# Reviewing a minibinder against an NAD(P)-binding domain

This site posed a problem of mixed chemistry: a binder had to cover aromatic rings, prolines and methionines while accommodating the arginines and lysines around them. The target was an NAD(P)-binding domain-containing protein from the Terrabacteria group, possibly a single domain of it. All structures and binding outcomes here came from a prediction model, and none was measured experimentally.

Target sequence: MKIFLIGATGRTGNDVLMQALAQNDKVVAYARHPQKLSEHSNLKVIKGELTDINRMSRAMKGCDAVLVTLGNPMSNSSGRLFTFAIPNIIKAMDNSSVKRLISLSALGVGKTYANTRYPYKMGAKGFLKGNFADHEAGENKLPESDLNWTTVHPGPLFNGHKTKKPLVRDAESGFKMPGAPRTYREDVAQVMLRIIDDPKTYGKQLIMCSKQDNVK

Starting binder, 72 residues: VSDAVKRRKVKKLLKETMAIIEENMPGISPKEREKFRRDVRRLIREGKFEKAYDMLVAFNPAAADDPEFSLD

This is the structural model for those sequences.
């Protein structure tokens, strides 16, 4: 696989990068402020802005997929990162003819709010007008696109080792996630990489977690 | 880490989390906030500190990365 990765400098993005390289994928990492990533023969680093549609389009040409692991702190209620970045990424992908997009979101964003249970549902409710609204505004452009898109909606993110079988469901199934849906960043990375070539995930919002809370 | 230390950490995290809810999440009703406080306090009383911690992280995700609140 050849992967165009946006957000590689973030914790989840770095897990995606490390797992992709470990399975001999080629990665083009596109970052505004690239940190010194370890040199790797399969890694190309491109410095650029999310406003530079032409640069993104040229850089992703020949890639099999675009993976987006951008994040804002949940406390950032006024941020508009996804509102502008998702439309720009769509445009760059249209120009490059790259069709596969996997974008990291959060459990409770948009229609996935219906998949939440107490106590997580109460926390998600608190973010609906801020961080989650930014995600929703950007992500609402995906169904209007010609892309084979998937959004991934994990519960609260923790560091920890990937598990064999993270819980993954289609949000449209109506499945209710556990009330404490702890999610390891390594499991998010594992799922995002695994679904690149899975057409059953095209046009889907996937909800996930690493650990089930069986309290109800 | 001892249960006494875990209890102290989770009690402190509850206070901080309730302040975040009250200051930043006006869409959460007083009835919902009081139920949440009671449920967390019950878990703390029962010594179920990891469950109480996971409930609090739903509102205070930065706590998952803060060593001050680690139960390990």
């Amino acid at each position: 696989m050849k992967i165009f990765l946006i957000g590689a400098t973030g914790r989840t993005g770095n897990d995606v990068l490390m797992q992709a390289l470990a399975q001999n994928d080629k990665v083009v990492a596109y970052a505004r402020h690239p940190q010194k990533l370890s040199e790797h023969s399969n890694l190309k680093v491109i410095k650029g802005e999310l406003t530079d549609i032409n640069r993104m389009s040229r850089a992703m040409k020949g890639c099999d997929a675009v993976l987006v692991t951008l994040g804002n702190p949940m406390s950032n209620s006024s941020g508009r990162l996804f509102t502008f970045a998702i439309p720009n990424i769509i445009k760059a992908m249209d120009n490059s003819s790259v069709k596969r997009l996997i974008s990291l979101s959060a459990l409770g964003v948009g229609k996935t709010y219906a998949n939440t249970r107490y106590p997580y549902k109460m926390g998600a409710k608190g973010f609906l007008k801020g961080n989650f609204a930014d995600h929703e505004a950007g992500e609402n452009k995906l169904p209007e696109s010609d892309l084979n898109w998937t959004t991934v909606h994990p519960g609260p993110l923790f560091n920890g080792h990937k598990t064999k079988k993270p819980l993954v469901r289609d949000a449209e199934s109506g499945f209710k996630m556990p009330g404490a849906p702890r999610t390891y960043r390594e499991d998010v990375a594992q799922v995002m990489l695994r679904i690149i070539d899975d057409p059953k995930t095209y046009g889907k919002q996937l909800i996930m977690c690493s650990k089930q809370d069986n309290v109800k | 880490v001892s249960d006494a230390v875990k209890r102290r950490k989770v009690k402190k995290l509850l206070k901080e989390t309730m302040a975040i809810i009250e200051e930043n999440m006006p869409g959460i009703s007083p009835k919902e906030r009081e139920k949440f406080r009671r449920d967390v306090r019950r878990l703390i009383r029962e010594g179920k500190f990891e469950k109480a911690y996971d409930m609090l992280v739903a509102f205070n995700p930065a706590a998952a990365d803060d060593p001050e609140f680690s139960l390990d």

Initially, the binder's second helix lay against the target's Tyr118, Pro119 and Met122. Its third helix extended from that patch to the target's Phe158 and Arg182, and the following loop reached the target's Arg11 and Arg185.

Each step changed the parent, the best binder up to that point, and was compared with it. Below, residues in three-letter form belong to the target unless assigned to the binder.

## The helices facing Phe158 and Tyr118

The first step changed lysine 48 to arginine and tyrosine 53 to phenylalanine. The lysine, in a loop, had no lasting target contact, while the tyrosine, on the third helix, rested against Phe158. The pair ranked far better and became the parent.

The phenylalanine stayed against Phe158, and the arginine only grazed Lys216. The binder's Asp65 gained contact with Phe158 and Asn159, including a hydrogen bond to the latter's backbone, and lost its packing against Arg11. Removing a hydroxyl may have suited the nonpolar surroundings, but neither substitution was tested alone.

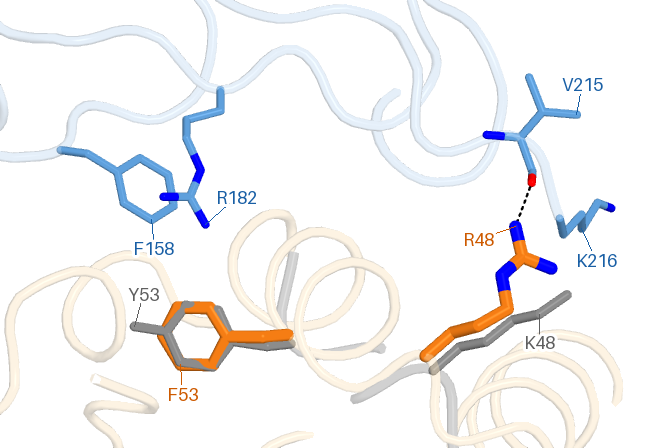
Tyrosine 53 to phenylalanine and lysine 48 to arginine, with old side chains gray, new ones orange, and target residues Phe158, Arg182, Val215 and Lys216 blue. Here and below, any dashes link polar atoms that lie close in one sampled model; only those that persist from model to model count as bonds in the text.

On the second helix, glutamate 32 to asparagine was paired with lysine 35 to glutamate. Glutamate 32 had touched Met122 and formed a salt bridge with Lys125, and the lysine had leaned on Tyr118. The ranking hardly moved, so the parent stayed. The new side chains only brushed Met122 and Tyr118, respectively, suggesting that the original contacts contributed little.

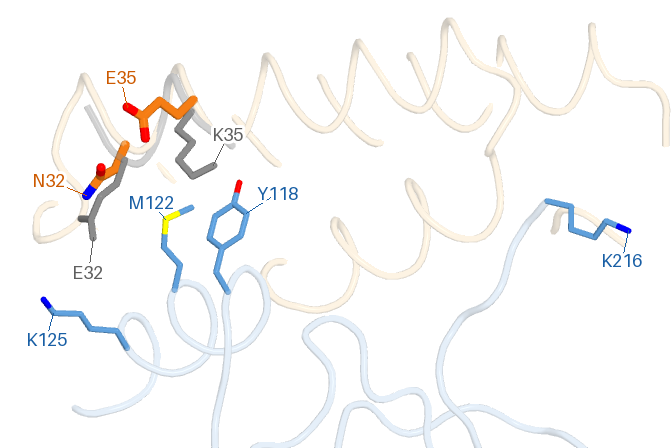
Glutamate 32 to asparagine and lysine 35 to glutamate, with the target's Tyr118, Met122 and Lys125.

Lysine 51 to leucine altered a third-helix residue that had no regular partner on the target. This substitution was predicted to stabilize the complex and was carried forward. The leucine met Val215, and the binder's Asp54 settled against Arg182. A nonpolar side chain probably made a better neighbor for valine than a charged one had.

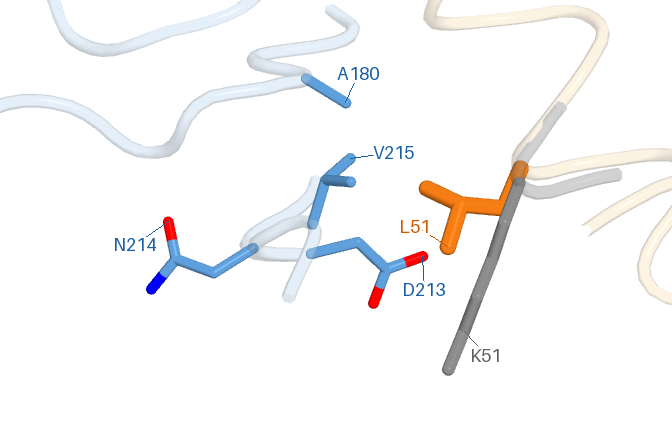
Lysine 51 to leucine, with the target's Ala180, Asn214 and Val215.

Arginine 42 to proline changed a second-helix position that also lacked a persistent target contact. The variant ranked far worse and was dropped. Proline made no contact either, but the binder shifted, gaining contacts along its third helix while its Met25 and Gly27 lost theirs with Lys125 through Phe127. Proline cannot donate a backbone hydrogen bond, so it probably distorted the helix.

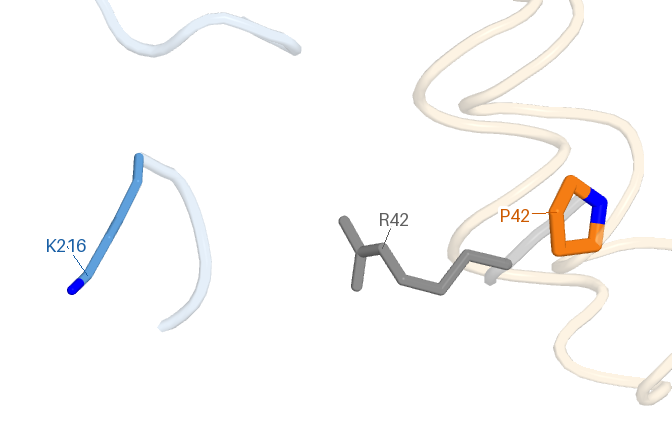
Arginine 42 to proline, with the target's Lys216.

## The patch around Pro119, Tyr120 and Met122

The next step combined leucine 51 to tryptophan with alanine 58 to valine, both on the third helix. The leucine had touched Val215 and the alanine Tyr120. The predicted effect was neutral, and neither was kept.

Tryptophan reached Asn214 as well as Val215, and valine reached Ala180 as well as Tyr120. Other contacts came and went, with the binder's Gly27 losing its backbone hydrogen bond to Lys125, so gains and losses may have balanced.

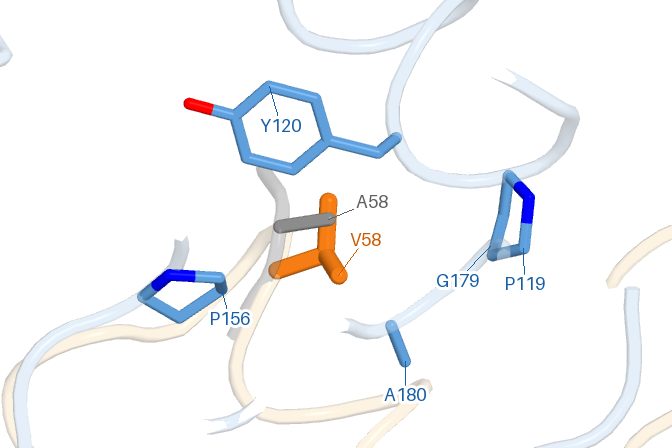
Alanine 58 to valine, with the target's Pro119, Tyr120 and Ala180.

Isoleucine 28 to serine, in a loop, came with phenylalanine 59 to leucine, on the third helix. Both original residues had lain against Met122, and the ring also against Gly123. The variant came out level with the parent, which was retained. Serine scarcely reached Met122, but leucine held that contact and the binder's Met25 joined it, perhaps compensating.

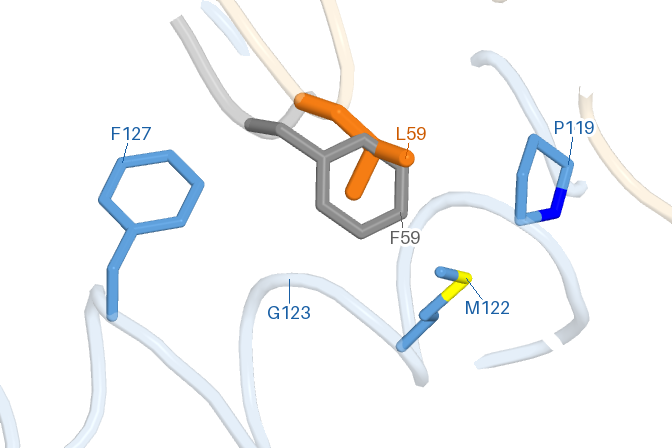
Phenylalanine 59 to leucine, with the target's Met122, Gly123 and Phe127.

Phenylalanine 59 to isoleucine then replaced the same ring over Met122 and Gly123 on its own. Predicted binding was essentially unchanged, and phenylalanine stayed. Isoleucine, like leucine, touched only Met122, suggesting that an aliphatic side chain was sufficient here.

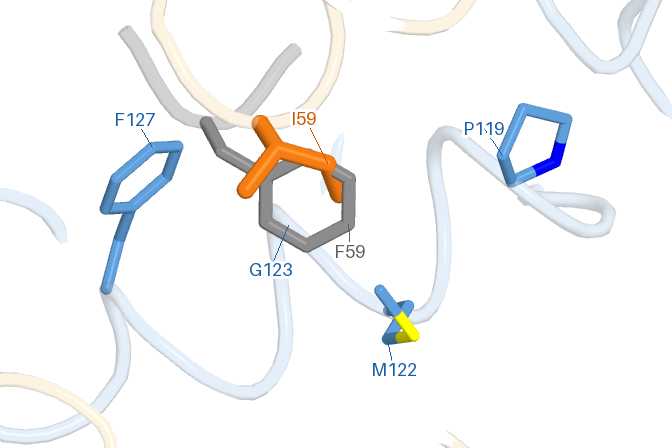
Phenylalanine 59 to isoleucine, with the target's Pro119, Met122 and Gly123.

Alanine 58 to isoleucine enlarged the methyl group that had faced Tyr120. This design was predicted to bind more tightly and became the parent. Isoleucine covered both Pro119 and Tyr120. The added nonpolar contact apparently outweighed losses elsewhere, at Gly126, Pro156 and the hydrogen bond to Lys125. The shorter valine had not reached Pro119.

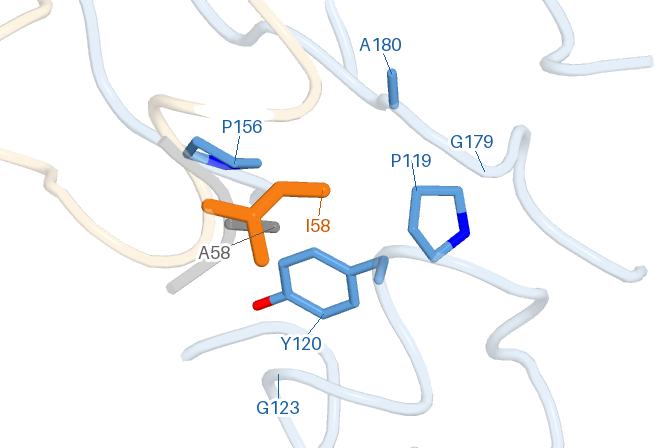
Alanine 58 to isoleucine, with the target's Pro119, Tyr120 and Pro156.

Isoleucine 58 to threonine put a smaller, polar residue at that contact with Pro119 and Tyr120. It came out behind in the prediction, and isoleucine remained. Threonine kept Tyr120 but lost Pro119. Both side chains branch at the beta carbon, so length and nonpolar character probably mattered more than branching.

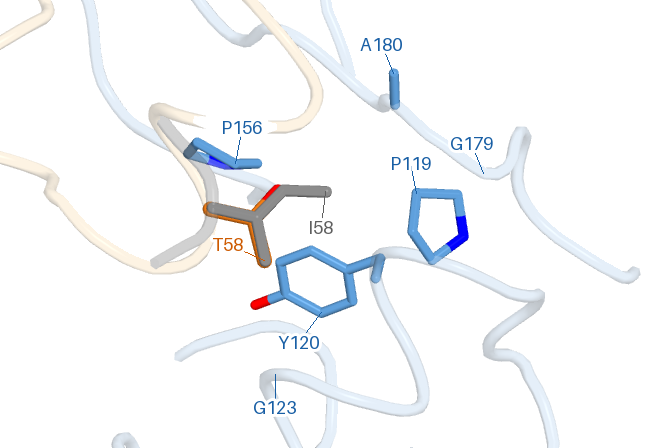
Isoleucine 58 to threonine, with the target's Pro119, Tyr120 and Ala180.

## The flank along Phe158, Arg182 and Val215

Arginine 48 to lysine was combined with glutamate 50 to isoleucine, on the third helix. In this parent the arginine skimmed Asn214, and the glutamate formed salt bridges with Arg182 and Lys211. The pair ranked about the same and was not adopted.

Lysine found no partner, and isoleucine made only glancing contact with Arg182. The salt bridges therefore looked dispensable. The result also hinted, without isolating it, that position 53 had mattered more than 48 in the first step.

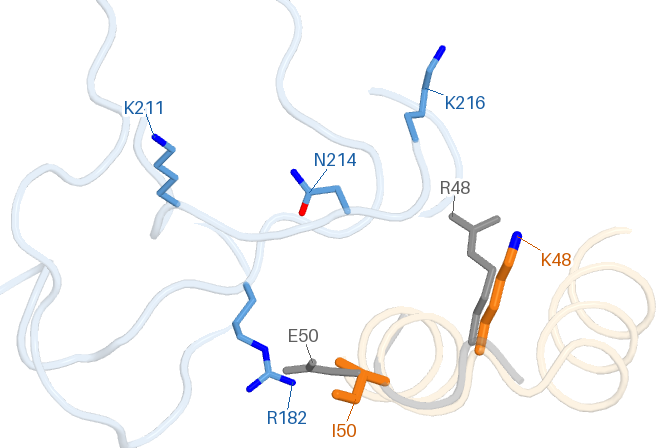
Glutamate 50 to isoleucine and arginine 48 to lysine, with the target's Arg182, Lys211 and Asn214.

Phenylalanine 53 to aspartate and alanine 64 to arginine changed a helix residue and a loop residue that both bordered Phe158. Together they were predicted to destabilize the complex greatly, and both were discarded.

Aspartate formed a salt bridge with Arg182, while arginine lay along Pro156 and Phe158. Stripping water from charged groups beside a nonpolar patch may have cost more than these contacts returned, though the share of each substitution was unknown.

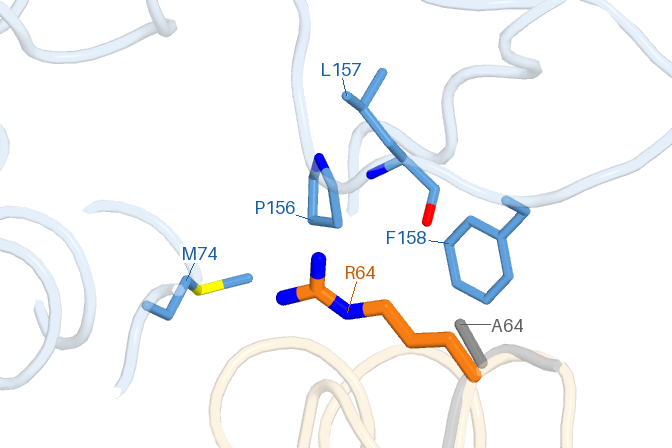
Alanine 64 to arginine, with the target's Met74, Pro156 and Phe158.

Glutamate 50 to asparagine removed the charge that had paired with Arg182 and Lys211. The prediction showed no real difference, leaving the parent in place. Asparagine made no sustained target contact, so the bridges again seemed to add little, as is common for ion pairs exposed to water.

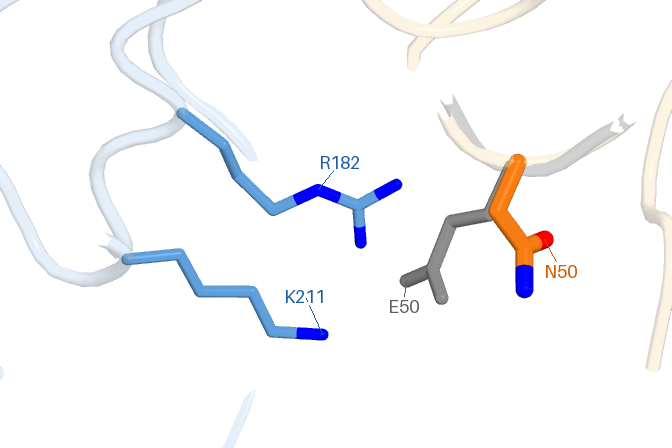
Glutamate 50 to asparagine, with the target's Arg182 and Lys211.

Phenylalanine 53 to leucine exchanged the ring beside Phe158 for an aliphatic group. The variant ranked alongside the parent and was not kept. Leucine lost the Phe158 contact and only brushed Arg182. Ring-to-ring contact thus appeared unnecessary; what leucine and phenylalanine shared, unlike tyrosine and aspartate, was a wholly nonpolar side chain.

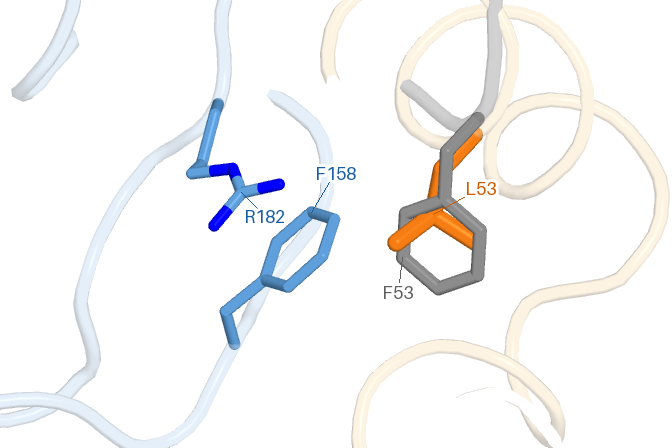
Phenylalanine 53 to leucine, with the target's Phe158 and Arg182.

Leucine 51 to isoleucine moved the branch point of the side chain touching Val215. The predicted effect was negligible, and leucine stayed. Isoleucine met Val215 too, as tryptophan had, suggesting that nonpolar surface counted for more than exact shape.

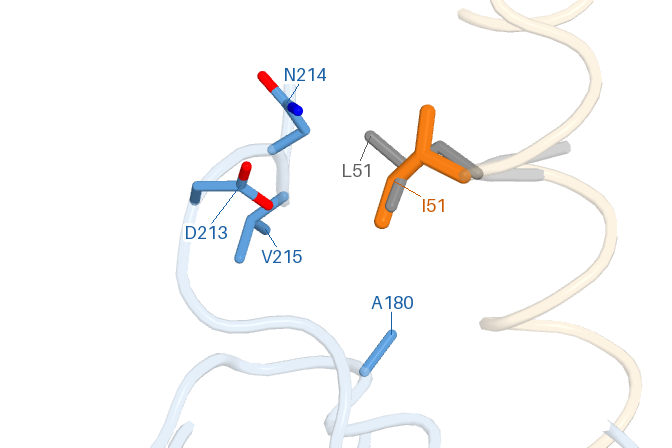
Leucine 51 to isoleucine, with the target's Ala180, Asn214 and Val215.

Glutamate 50 to tryptophan replaced the partner of Arg182 and Lys211 with a large aromatic residue. It came out neither ahead nor behind, so the parent stood. The ring lay against Arg182 and Val215, but this position seemed indifferent to the chemistries tried.

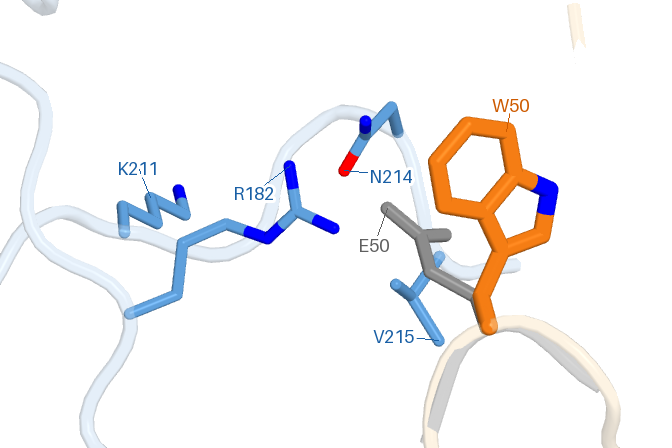
Glutamate 50 to tryptophan, with the target's Arg182, Lys211 and Val215.

## The Tyr118–Tyr120 stretch and the periphery

Lysine 35 to valine was joined by isoleucine 58 to lysine. The original lysine had rested on Tyr118, and the isoleucine on Pro119 and Tyr120. The variant was predicted to bind far more weakly and was set aside.

Valine hardly reached Tyr118, while the new lysine extended among Tyr120, Gly123, Phe127 and Pro156. Burying its charge without a partner was the likelier cause, since position 35 had tolerated an earlier change, but the two effects were not separated.

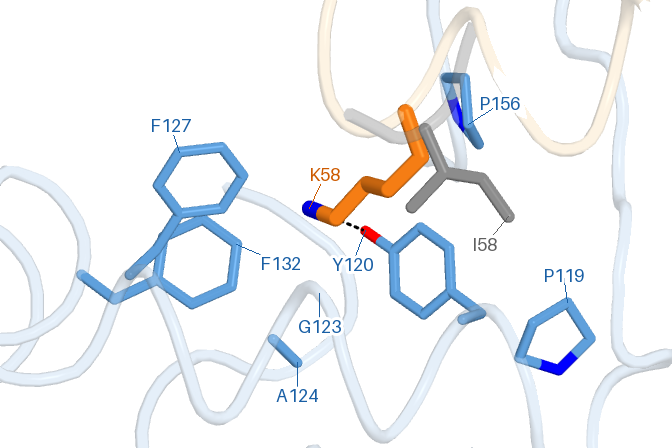
Isoleucine 58 to lysine, with the target's Tyr120, Gly123, Phe127 and Pro156.

Valine 1 to methionine, at the binder's amino terminus, accompanied arginine 33 to glutamine on the second helix. Neither original residue had engaged the target consistently. The ranking held steady, and the parent was retained. The replacements also stayed clear of the target, which probably explained the lack of effect.

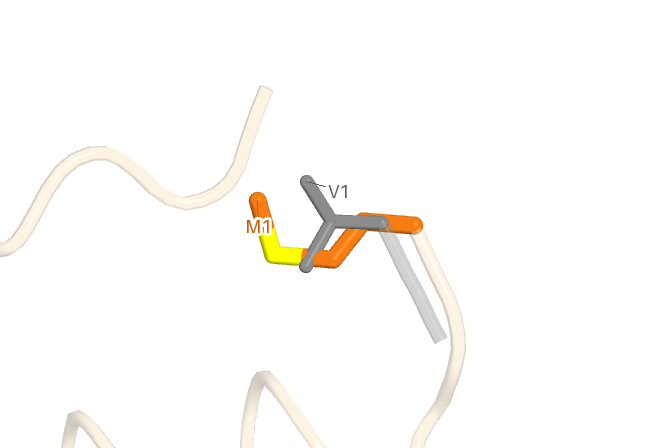
Valine 1 to methionine, with no target residue near enough to be drawn.

## The interface as a whole

The best design carried lysine 48 to arginine, lysine 51 to leucine, tyrosine 53 to phenylalanine and alanine 58 to isoleucine. It ranked far better than the start, and its interface was predicted with confidence.

Final sequence: VSDAVKRRKVKKLLKETMAIIEENMPGISPKEREKFRRDVRRLIREGRFELAFDMLVIFNPAAADDPEFSLD

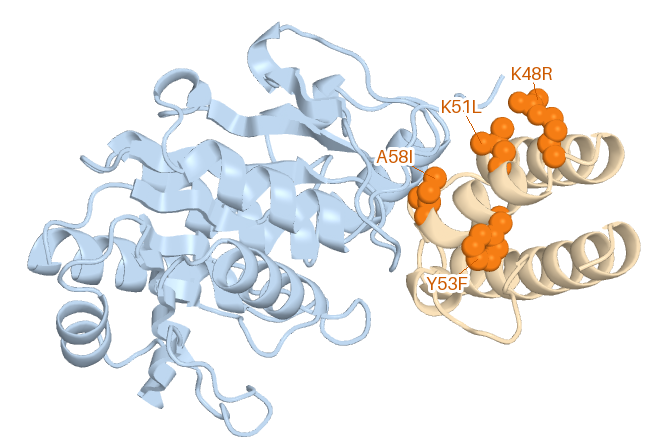
The final complex, with the target pale blue, the binder pale orange, and side chains that differ from the start as orange spheres.

The predictions favored a largely nonpolar face on the binder's third helix. The clearest preferences were isoleucine at 58, spanning Pro119 and Tyr120, and leucine or isoleucine at 51, against Val215. Phenylalanine or leucine suited position 53, and either of those or isoleucine served at 59, against Met122.

The modelled interface also included the binder's Phe36 on Pro119 and Met122, and its Val57 on Phe158. Among polar contacts, the binder's Asp39 hydrogen-bonded to Tyr118, its Asp54 paired with Arg182, and its Asp65 paired with Arg11 and Arg185. These positions were never varied, so their importance remained untested. Salt bridges from binder positions 32 and 50 appeared optional.

The predictions disfavored a small polar residue at 58 and proline at 42 within the second helix. On the evidence of paired substitutions, they also favored keeping charge out of position 58 and away from positions 53 and 64 beside Phe158, even where it offered a new salt bridge.